# Side-chain swaps in an antibody against a restriction system protein

The target is a restriction system protein from Alphaproteobacteria, possibly a single domain of it.

Target sequence: MAIRDVQTLMLPVLREAAADEVRIGDVVERLTNNFHLTSEERSHLLPSGRQTTFANRVHWAKSYLGKAGIVELTRRAHFRITARGREVLAQPPDRIDIKYLTRFPEF

The site is mostly helical, taking in Val6, Gln7, Asn56, His59, Trp60, Ser63, Tyr64, Lys67, Ile98, Lys99 and Thr102, with Asp5 and Phe107 in loops. The binder is an antibody Fv.

Starting design: VH: QVQLLESGGGLVQPGGSLRLSCAASGFTFSSYDMSWVRQAPGKGLEWVSGIFTEFGSTYYADSVKGRFTISRDNSKNTLYLQMNSLRAEDTAVYYCARDAEPGGLSGLFAYWGQGTLVTVSS VL: QSVLTQPPSASGTPGQRVTISCSGSSSDDIGLLISWYQQLPGTAPKLLIYKNDKRPSGVPDRFSGSKSGTSASLAISGLQSEDEADYYCSAFDFDKHVSVFGGGTKLTVL

This is the structural model for those sequences.
């Protein structure tokens, strides 16, 4: 089965940061469990061999949210929701995709 | 002043290898996504490969996947392209390009070098 | 494979307005954020337009971009002889993290 693409992961990632500052590695771990990834999906590597496909996509989802001002980096590997991010969660779209992010001038 | 200077081009036989370098100055090299873009004589631009500050993630055009490897050395402010199993269709001027913003995430090529010529011919 | 299609050539006379189109095979293939590059003969490309309609500092306001549906356009008003160049549109695939250029348009100023 296909591993979730980046654009289906942005809303889940934002939700993980809603209550408090989070570490990106912990977000990857929680979403891996929440989506019930199979052993094959968990271990599937990018061609470089350095990073799993799912971890890479979660990191990209966080980065696109950051570019749109929806989350912000606080310290190494940590981020939190912004006021804009809380506004998004107050009336969330079915998914946060790149088209949705273009509404924000930072993106 | 942002400057990008490619080197390492030359004449090589099909099946051969070549490593291109792009020396960068005038900006915090490690903060920017970088790409190689090529242009065959008389032809249009073709994106070849990119390296992103997000985890050093690397990506390739299908035409070069498995043969070319992009890398960077932040301590030397240098971007590299290792080209193996070269073919005649790889003949082109190779440009080094930098994204517009730190962690730009958009493949937007705001600064370009002047290019280095690679000729693949028997 | 995403493909961006441009007319191979365009022309105009000094002072006139010229448009150059860029189209994808579908709205997803054209991409959401289009950029345009100018390449003067014998030189490296130069970023002309980004995010569909924004100009970098130093690019004259007679260059403008727009995007509608599956198509994007570069417009050059007040055409000048130094505008004779090749023009490329480009898009980034935010899922695959690859870039694509259109085939290019050679603009001749008559």
């Amino acid at each position: 089965m296909a591993i979730r693409d980046v654009q289906t992961l942005m809303l889940p990632v934002l939700r993980e940061a809603a209550a408090d500052e989070v570490r990106i590695g912990d977000v990857v771990e929680r979403l891996t469990n929440n989506f019930h990834l199979t052993s094959e999906e968990r271990s599937h590597l990018l061609p470089s061999g350095r990073q799993t496909t799912f971890a890479n996509r979660v990191h990209w989802a966080k980065s696109y949210l950051g570019k749109a001002g929806i989350v912000e980096l606080t310290r190494r590997a940590h981020f939190r929701i912004t006021a804009r991010g809380r506004e998004v969660l107050a009336q969330p779209p079915d998914r946060i995709d790149i088209k949705y992010l273009t509404r924000f001038p930072e993106f | 002043q942002v400057q990008l200077l490619e080197s390492g081009g030359g004449l090589v036989q099909p099946g051969g290898s070549l490593r291109l370098s792009c020396a960068a100055s005038g900006f915090t090299f490690s903060s920017y996504d970088m790409s190689w873009v090529r242009q065959a004589p008389g032809k249009g631009l073709e994106w070849v490969s990119g390296i992103f500050t997000e985890f050093g993630s690397t990506y390739y055009a299908d035409s070069v996947k498995g043969r070319f490897t992009i890398s960077r050395d932040n301590s030397k402010n240098t971007l590299y392209l290792q080209m193996n199993s070269l073919r005649a269709e790889d003949t082109a001027v190779y440009y080094c390009a930098r994204d517009a913003e730190p962690g730009g995430l958009s493949g937007l090529f705001a600064y370009w070098g002047q290019g280095t010529l690679v000729t693949v011919s028997s | 494979q995403s493909v961006l299609t441009q007319p191979p050539s365009a022309s105009g006379t000094p002072g006139q307005r010229v448009t150059i189109s860029c189209s994808g095979s579908s709205s997803d293939d054209i991409g959401l954020l289009i950029s345009w590059y100018q390449q003067l003969p014998g030189t490296a490309p130069k970023l002309l337009i980004y995010k569909n309609d924004k100009r970098p500092s130093g690019v004259p306001d007679r260059f403008s971009g727009s995007k509608s549906g599956t198509s994007a356009s570069l417009a050059i008003s007040g055409l000048q002889s130094e505008d004779e160049a090749d023009y490329y549109c480009s898009a980034f695939d935010f899922d695959k993290h690859v870039s694509v250029f259109g085939g290019g348009t050679k603009l001749t100023v008559l």

Binder residues are marked HC (heavy chain) or LC (light chain), and unmarked residues belong to the target. Numbering is sequential along each chain. All structures and binding effects here are computed predictions, not experimental findings. Each variant is compared with the working design, the best so far.

## 1. HC Y59W

All told, the HC Y59W variant is predicted to bind the target more weakly. In CDR-H2, HC Tyr59 lies against Trp60 and hydrogen-bonds to it. Tryptophan only grazes Asn56 and Trp60, suggesting that a larger ring cannot replace a well-placed hydroxyl. The tyrosine stays.

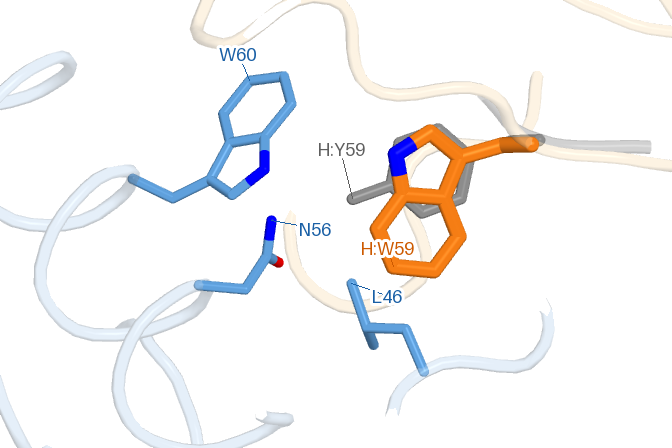
HC Y59W near Leu46, Asn56 and Trp60, with the old side chain gray, the new one orange and target residues blue. These views use one predicted model apiece and draw its polar contacts as dashes; the text goes by what most predictions agree on, which may be fewer bonds.

## 2. HC F55A

When introduced into this binder, HC F55A has little effect on predicted binding. HC Phe55, also in CDR-H2, rests against Gln51 and His59, whereas alanine makes no lasting contact. The ring apparently contributes little, but without a gain the swap is not kept.

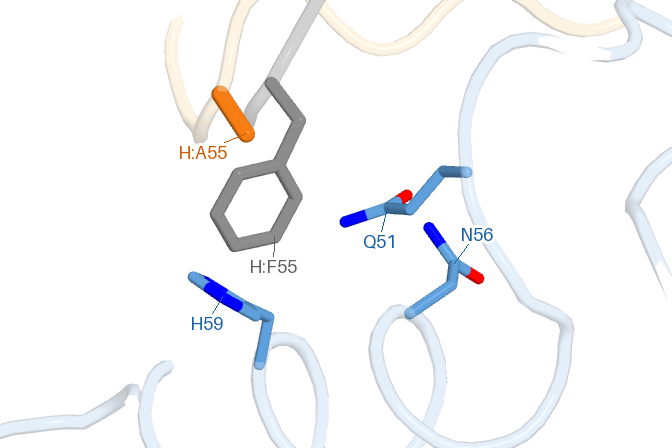
HC F55A with Gln51, Asn56 and His59.

## 3. HC G104S and LC F94S

Together, HC G104S and LC F94S seem to diminish predicted affinity greatly. In the working design, the backbone of HC Gly104 in CDR-H3 hydrogen-bonds to Lys67. LC Phe94 in CDR-L3 nestles among Tyr64, Ile98 and Phe107, and its backbone bonds to Tyr64.

The variant cannot be placed reliably on the target, so its contacts are unknown. Lost hydrophobic packing or a constrained CDR-H3 could be responsible, and neither swap is kept.

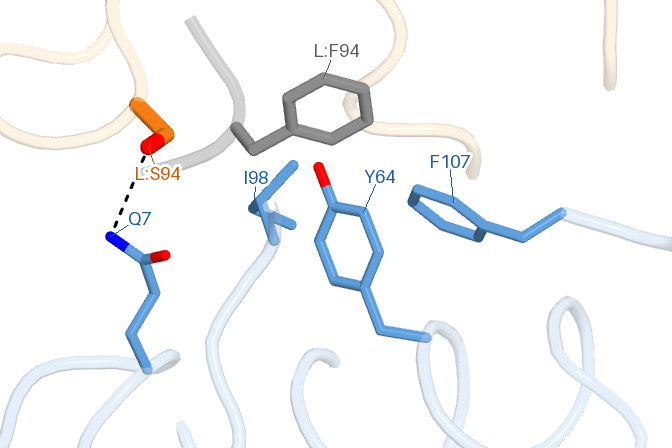
LC F94S with Gln7, Tyr64, Ile98 and Phe107.

## 4. LC F92L and LC F94V

The variant with LC F92L and LC F94V is predicted to bind much more weakly. LC position 92 in CDR-L3 only brushes Tyr64 with either side chain. LC Val94 touches Gln7 and Tyr64 but no longer reaches Ile98 or Phe107, and the backbone bond to Tyr64 disappears. LC His97 also loses its hydrogen bond to Tyr64.

Valine may be too short for this hydrophobic patch, although the paired swaps prevent firm attribution. Both are dropped.

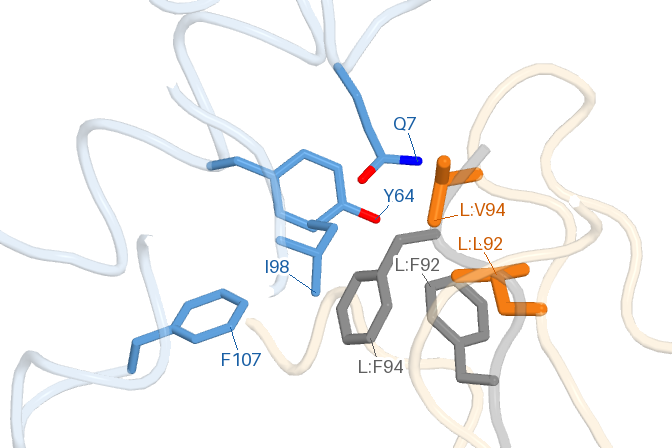
LC F92L and LC F94V with Gln7, Tyr64, Ile98 and Phe107.

## 5. LC I30D

Introducing LC I30D improves predicted binding. LC Ile30 in CDR-L1 has no stable partner on the target, while aspartate forms a salt bridge with Lys99. Nearby, LC Leu32 leaves Ile98 and Lys99, and LC Leu33 picks up Ile98. LC Asp95 also gains a hydrogen bond to the Val6 backbone.

The new charge pair is the likeliest source of the gain, and this variant becomes the working design.

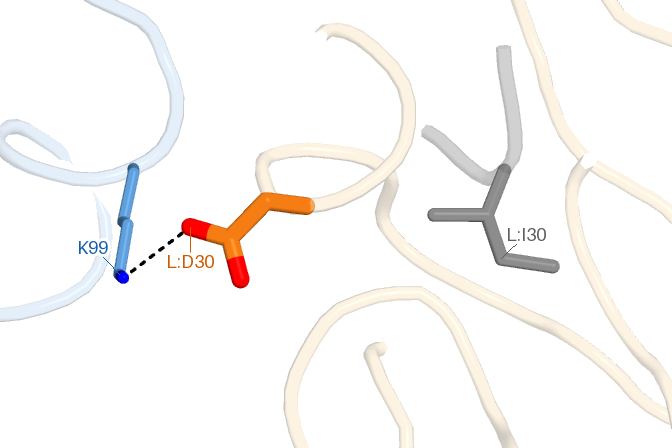
LC I30D with Lys99, the old binder superimposed on the new pose.

## 6. HC F55Q

HC F55Q seems to leave predicted affinity intact. HC Phe55 now lies against His59 and Trp60. Glutamine keeps the His59 contact and hydrogen-bonds to Gln51 and His59. Such bonds may merely replace those the groups would make with water, and the result agrees with the tolerance for alanine. Phenylalanine is retained.

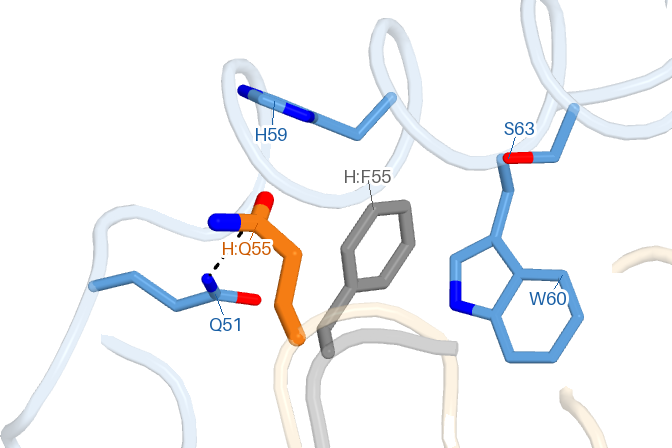
HC F55Q with Gln51, His59, Trp60 and Ser63.

## 7. HC G107L

Overall, the HC G107L variant binds the target more strongly in the model. Neither glycine nor leucine at this CDR-H3 position makes steady contact with the target. Elsewhere, the backbone of HC Leu105 gains a hydrogen bond to Tyr64 as that of LC Phe94 loses its own.

This exchange does not clearly explain the gain, though leucine may steady the loop. The swap joins the working design.

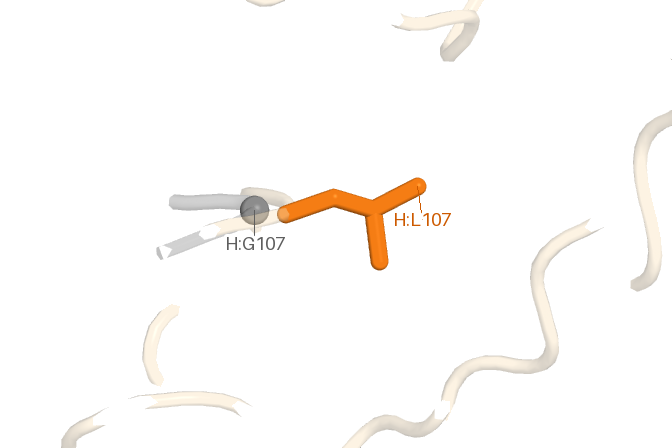
HC G107L, with no target residue close enough to be drawn.

## 8. HC T58I

In this binder, HC T58I makes essentially no difference to predicted binding. The position lies in CDR-H2, but neither threonine nor isoleucine engages the target, so the added hydrophobicity presumably finds no use. The working design is unchanged.

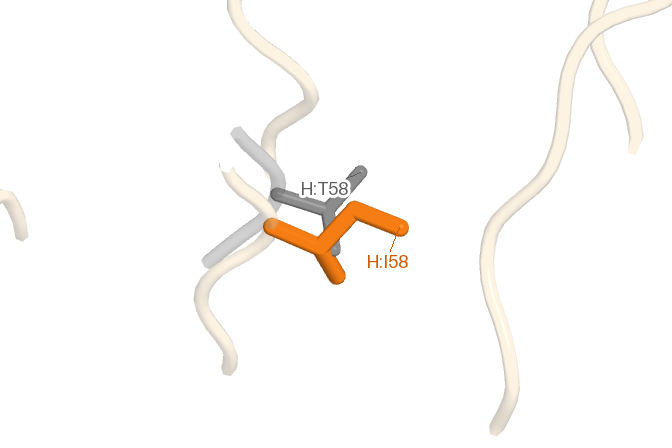
HC T58I, with no target residue near enough to be shown.

## 9. LC D95Y

LC D95Y seems to diminish predicted affinity. LC Asp95 in CDR-L3 sits close to the like charge of Asp5, yet it hydrogen-bonds to the backbones of Val6 and Gln7 and to the Gln7 side chain. Tyrosine only leans against Asp5.

Those hydrogen bonds appear to be worth more than relief from the repulsion, though other contacts also rearrange. The aspartate stays.

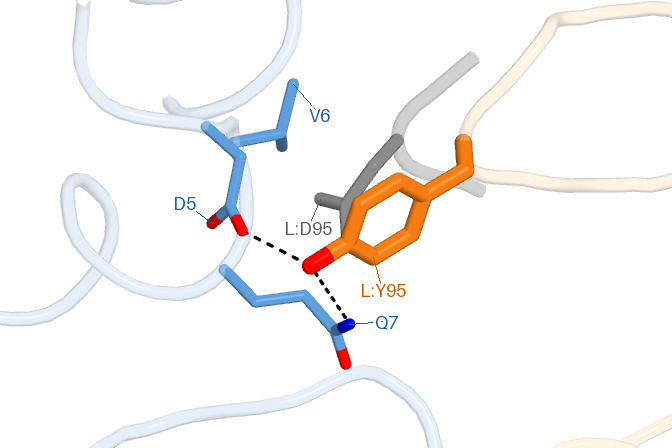
LC D95Y with Asp5, Val6 and Gln7.

## 10. HC F55G

All told, the HC F55G variant is expected to bind far more weakly. The contacts with His59 and Trp60 vanish, and the binder shifts on the target.

Losing the ring is an insufficient explanation, since alanine is tolerated in an earlier background. More plausibly, the backbone freedom of glycine loosens CDR-H2. The swap is discarded.

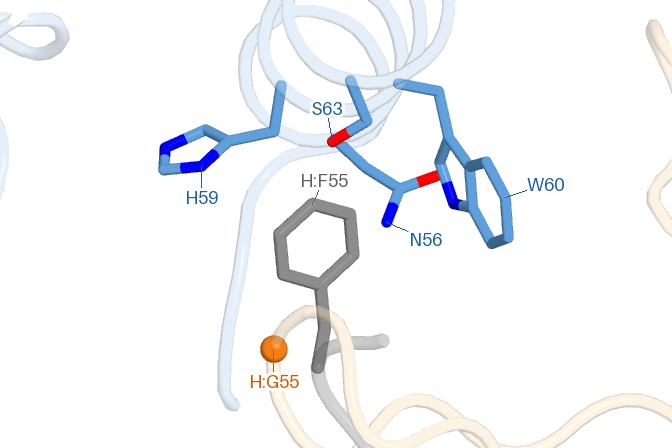
HC F55G with Asn56, His59, Trp60 and Ser63.

## 11. HC D33S and HC S57D

When introduced together, HC D33S and HC S57D improve predicted binding. HC position 33 in CDR-H1 makes no lasting target contact before or after. In CDR-H2, HC Ser57 only skims Asn56 and Trp60, whereas aspartate hydrogen-bonds to them.

A carboxylate is a good acceptor for amide and indole NH groups, but this variant alone cannot apportion the credit. Both swaps enter the working design.

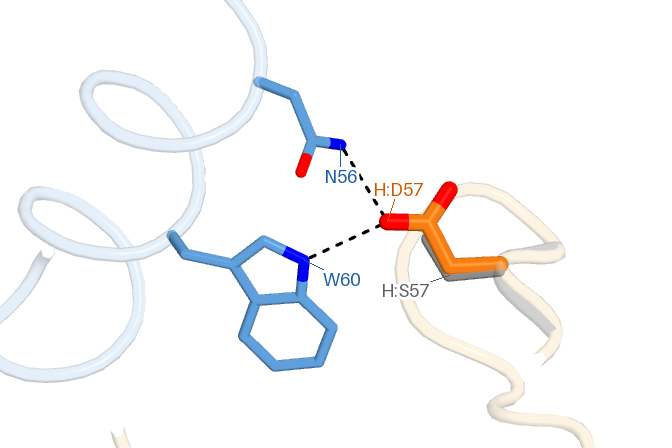
HC S57D with Asn56 and Trp60.

## 12. HC F52Y

HC F52Y seems to reduce predicted affinity sharply. Either ring at this CDR-H2 position lies against Trp60, so the contacts do not explain the loss. The added hydroxyl may be crowded, or buried without a partner. Phenylalanine stays.

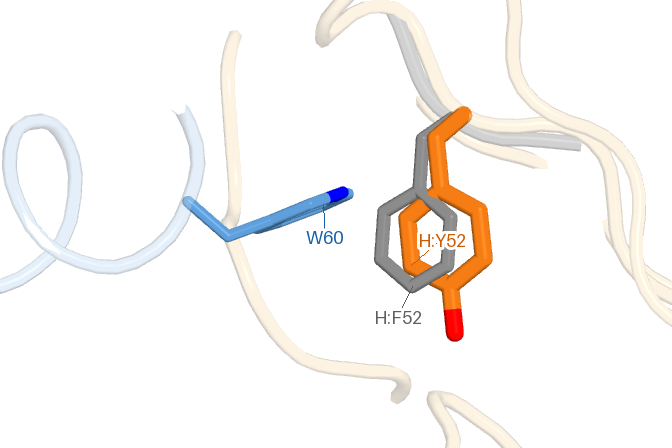
HC F52Y with Trp60.

## 13. HC F55Y and LC D95R

The variant combining HC F55Y and LC D95R is predicted to bind much more weakly. HC Tyr55 preserves the packing against His59 and Trp60 and adds hydrogen bonds to His59 and Ser63, although HC Tyr59 loses its bond to Trp60. LC Arg95 gives up the aspartate's bonds to Val6 and Gln7 and approaches another positive charge, the target's own Arg95.

The tyrosine result at LC position 95 makes the arginine the likelier cause, but it is not tested alone. Neither swap is kept.

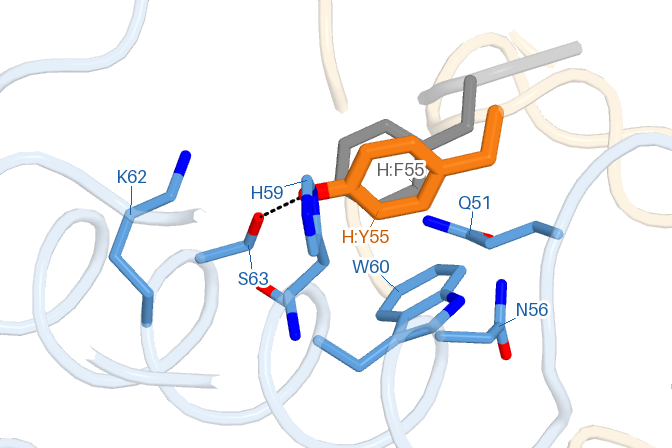
HC F55Y with Gln51, Asn56, His59, Trp60, Lys62 and Ser63.

## 14. LC H97M

Introducing LC H97M severely impairs predicted binding. LC His97 in CDR-L3 lies against Trp60 and hydrogen-bonds to Tyr64. Methionine keeps only the packing, and LC Asp95 loses its bonds to the Val6 and Gln7 backbone.

The imidazole may therefore both engage Tyr64 and position its own loop. Histidine is retained.

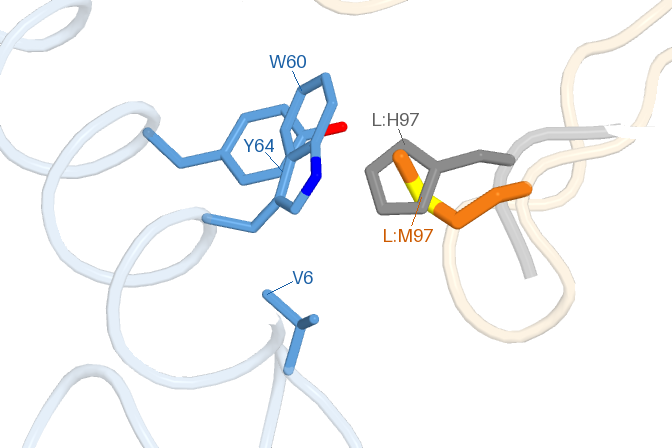
LC H97M with Val6, Trp60 and Tyr64.

## 15. HC D57S

HC D57S seems to lower predicted affinity. Restoring serine replaces the hydrogen bonds to Asn56 and Trp60 with glancing contact. Because HC Ser33 is still present, this variant isolates the aspartate and shows that it contributes in the model. HC Asp57 stays.

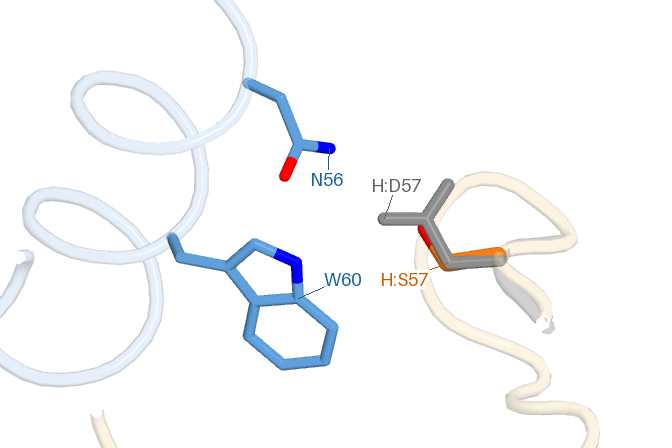
HC D57S with Asn56 and Trp60.

## 16. HC D57K and HC Y59H

Altogether, the variant with HC D57K and HC Y59H is predicted to bind far more weakly. HC Lys57 bonds to Gln51 and lies along Trp60, but cannot accept hydrogen bonds as aspartate does. The shorter HC His59 scarcely reaches Trp60, and HC Phe55 loses touch with it.

Both swaps remove hydrogen bonds to Trp60, so either may contribute to the loss. Neither is adopted.

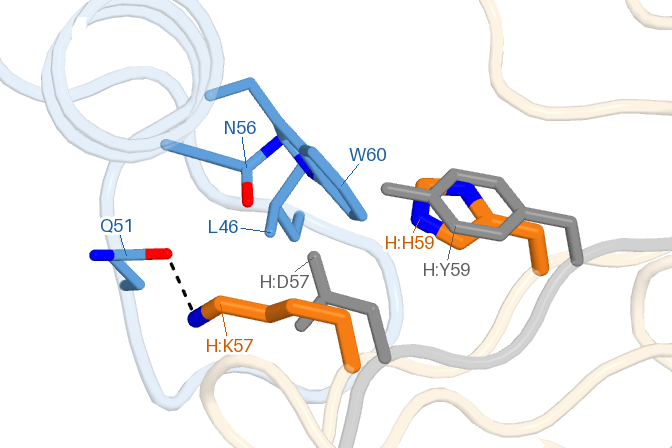
HC D57K and HC Y59H with Leu46, Gln51, Asn56 and Trp60.

## The resulting design

The best design carries HC D33S, HC S57D, HC G107L and LC I30D. It is predicted to bind far better than the starting design, with a confidently modelled interface.

Final design: VH: QVQLLESGGGLVQPGGSLRLSCAASGFTFSSYSMSWVRQAPGKGLEWVSGIFTEFGDTYYADSVKGRFTISRDNSKNTLYLQMNSLRAEDTAVYYCARDAEPGGLSLLFAYWGQGTLVTVSS VL: QSVLTQPPSASGTPGQRVTISCSGSSSDDDGLLISWYQQLPGTAPKLLIYKNDKRPSGVPDRFSGSKSGTSASLAISGLQSEDEADYYCSAFDFDKHVSVFGGGTKLTVL

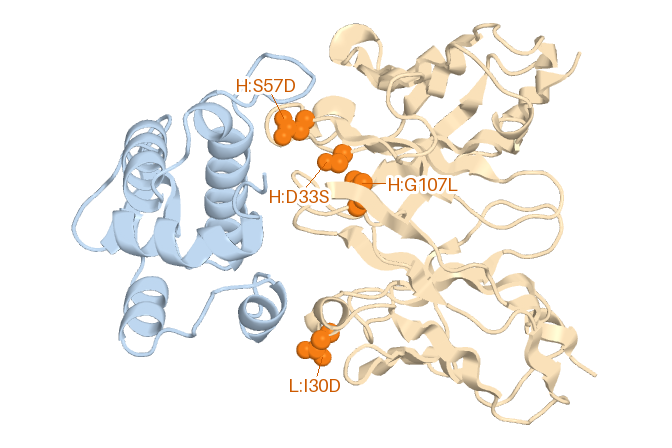
The final complex, with the target pale blue, the binder pale orange and the changed side chains as orange spheres.

## What the target wants from a binder

The predictions favor a close fit around Trp60 and Tyr64. Trp60 suits a hydroxyl-free ring at HC Phe52 and hydrogen-bonding partners at HC Asp57 and HC Tyr59. LC His97 spans these target aromatics with a polar ring. HC Leu105 and LC Phe94 supply hydrophobic bulk against Tyr64, although the former is never varied and the latter only alongside other swaps.

Around this core, the predictions favor carboxylates: LC Asp30 at Lys99, and LC Asp95 at Val6 and Gln7 despite nearby Asp5. HC Glu101 pairs with Lys67 but is untested. Leucine is preferred to glycine at HC position 107, probably for an indirect reason, while HC position 55 accepts alanine or glutamine and HC position 58 accepts isoleucine.

The models argue against glycine at HC position 55, tyrosine at HC position 52 and, more tentatively, small side chains at LC position 94. Above all, they disfavor giving up the hydrogen bonds of HC Asp57, HC Tyr59, LC Asp95 and LC His97.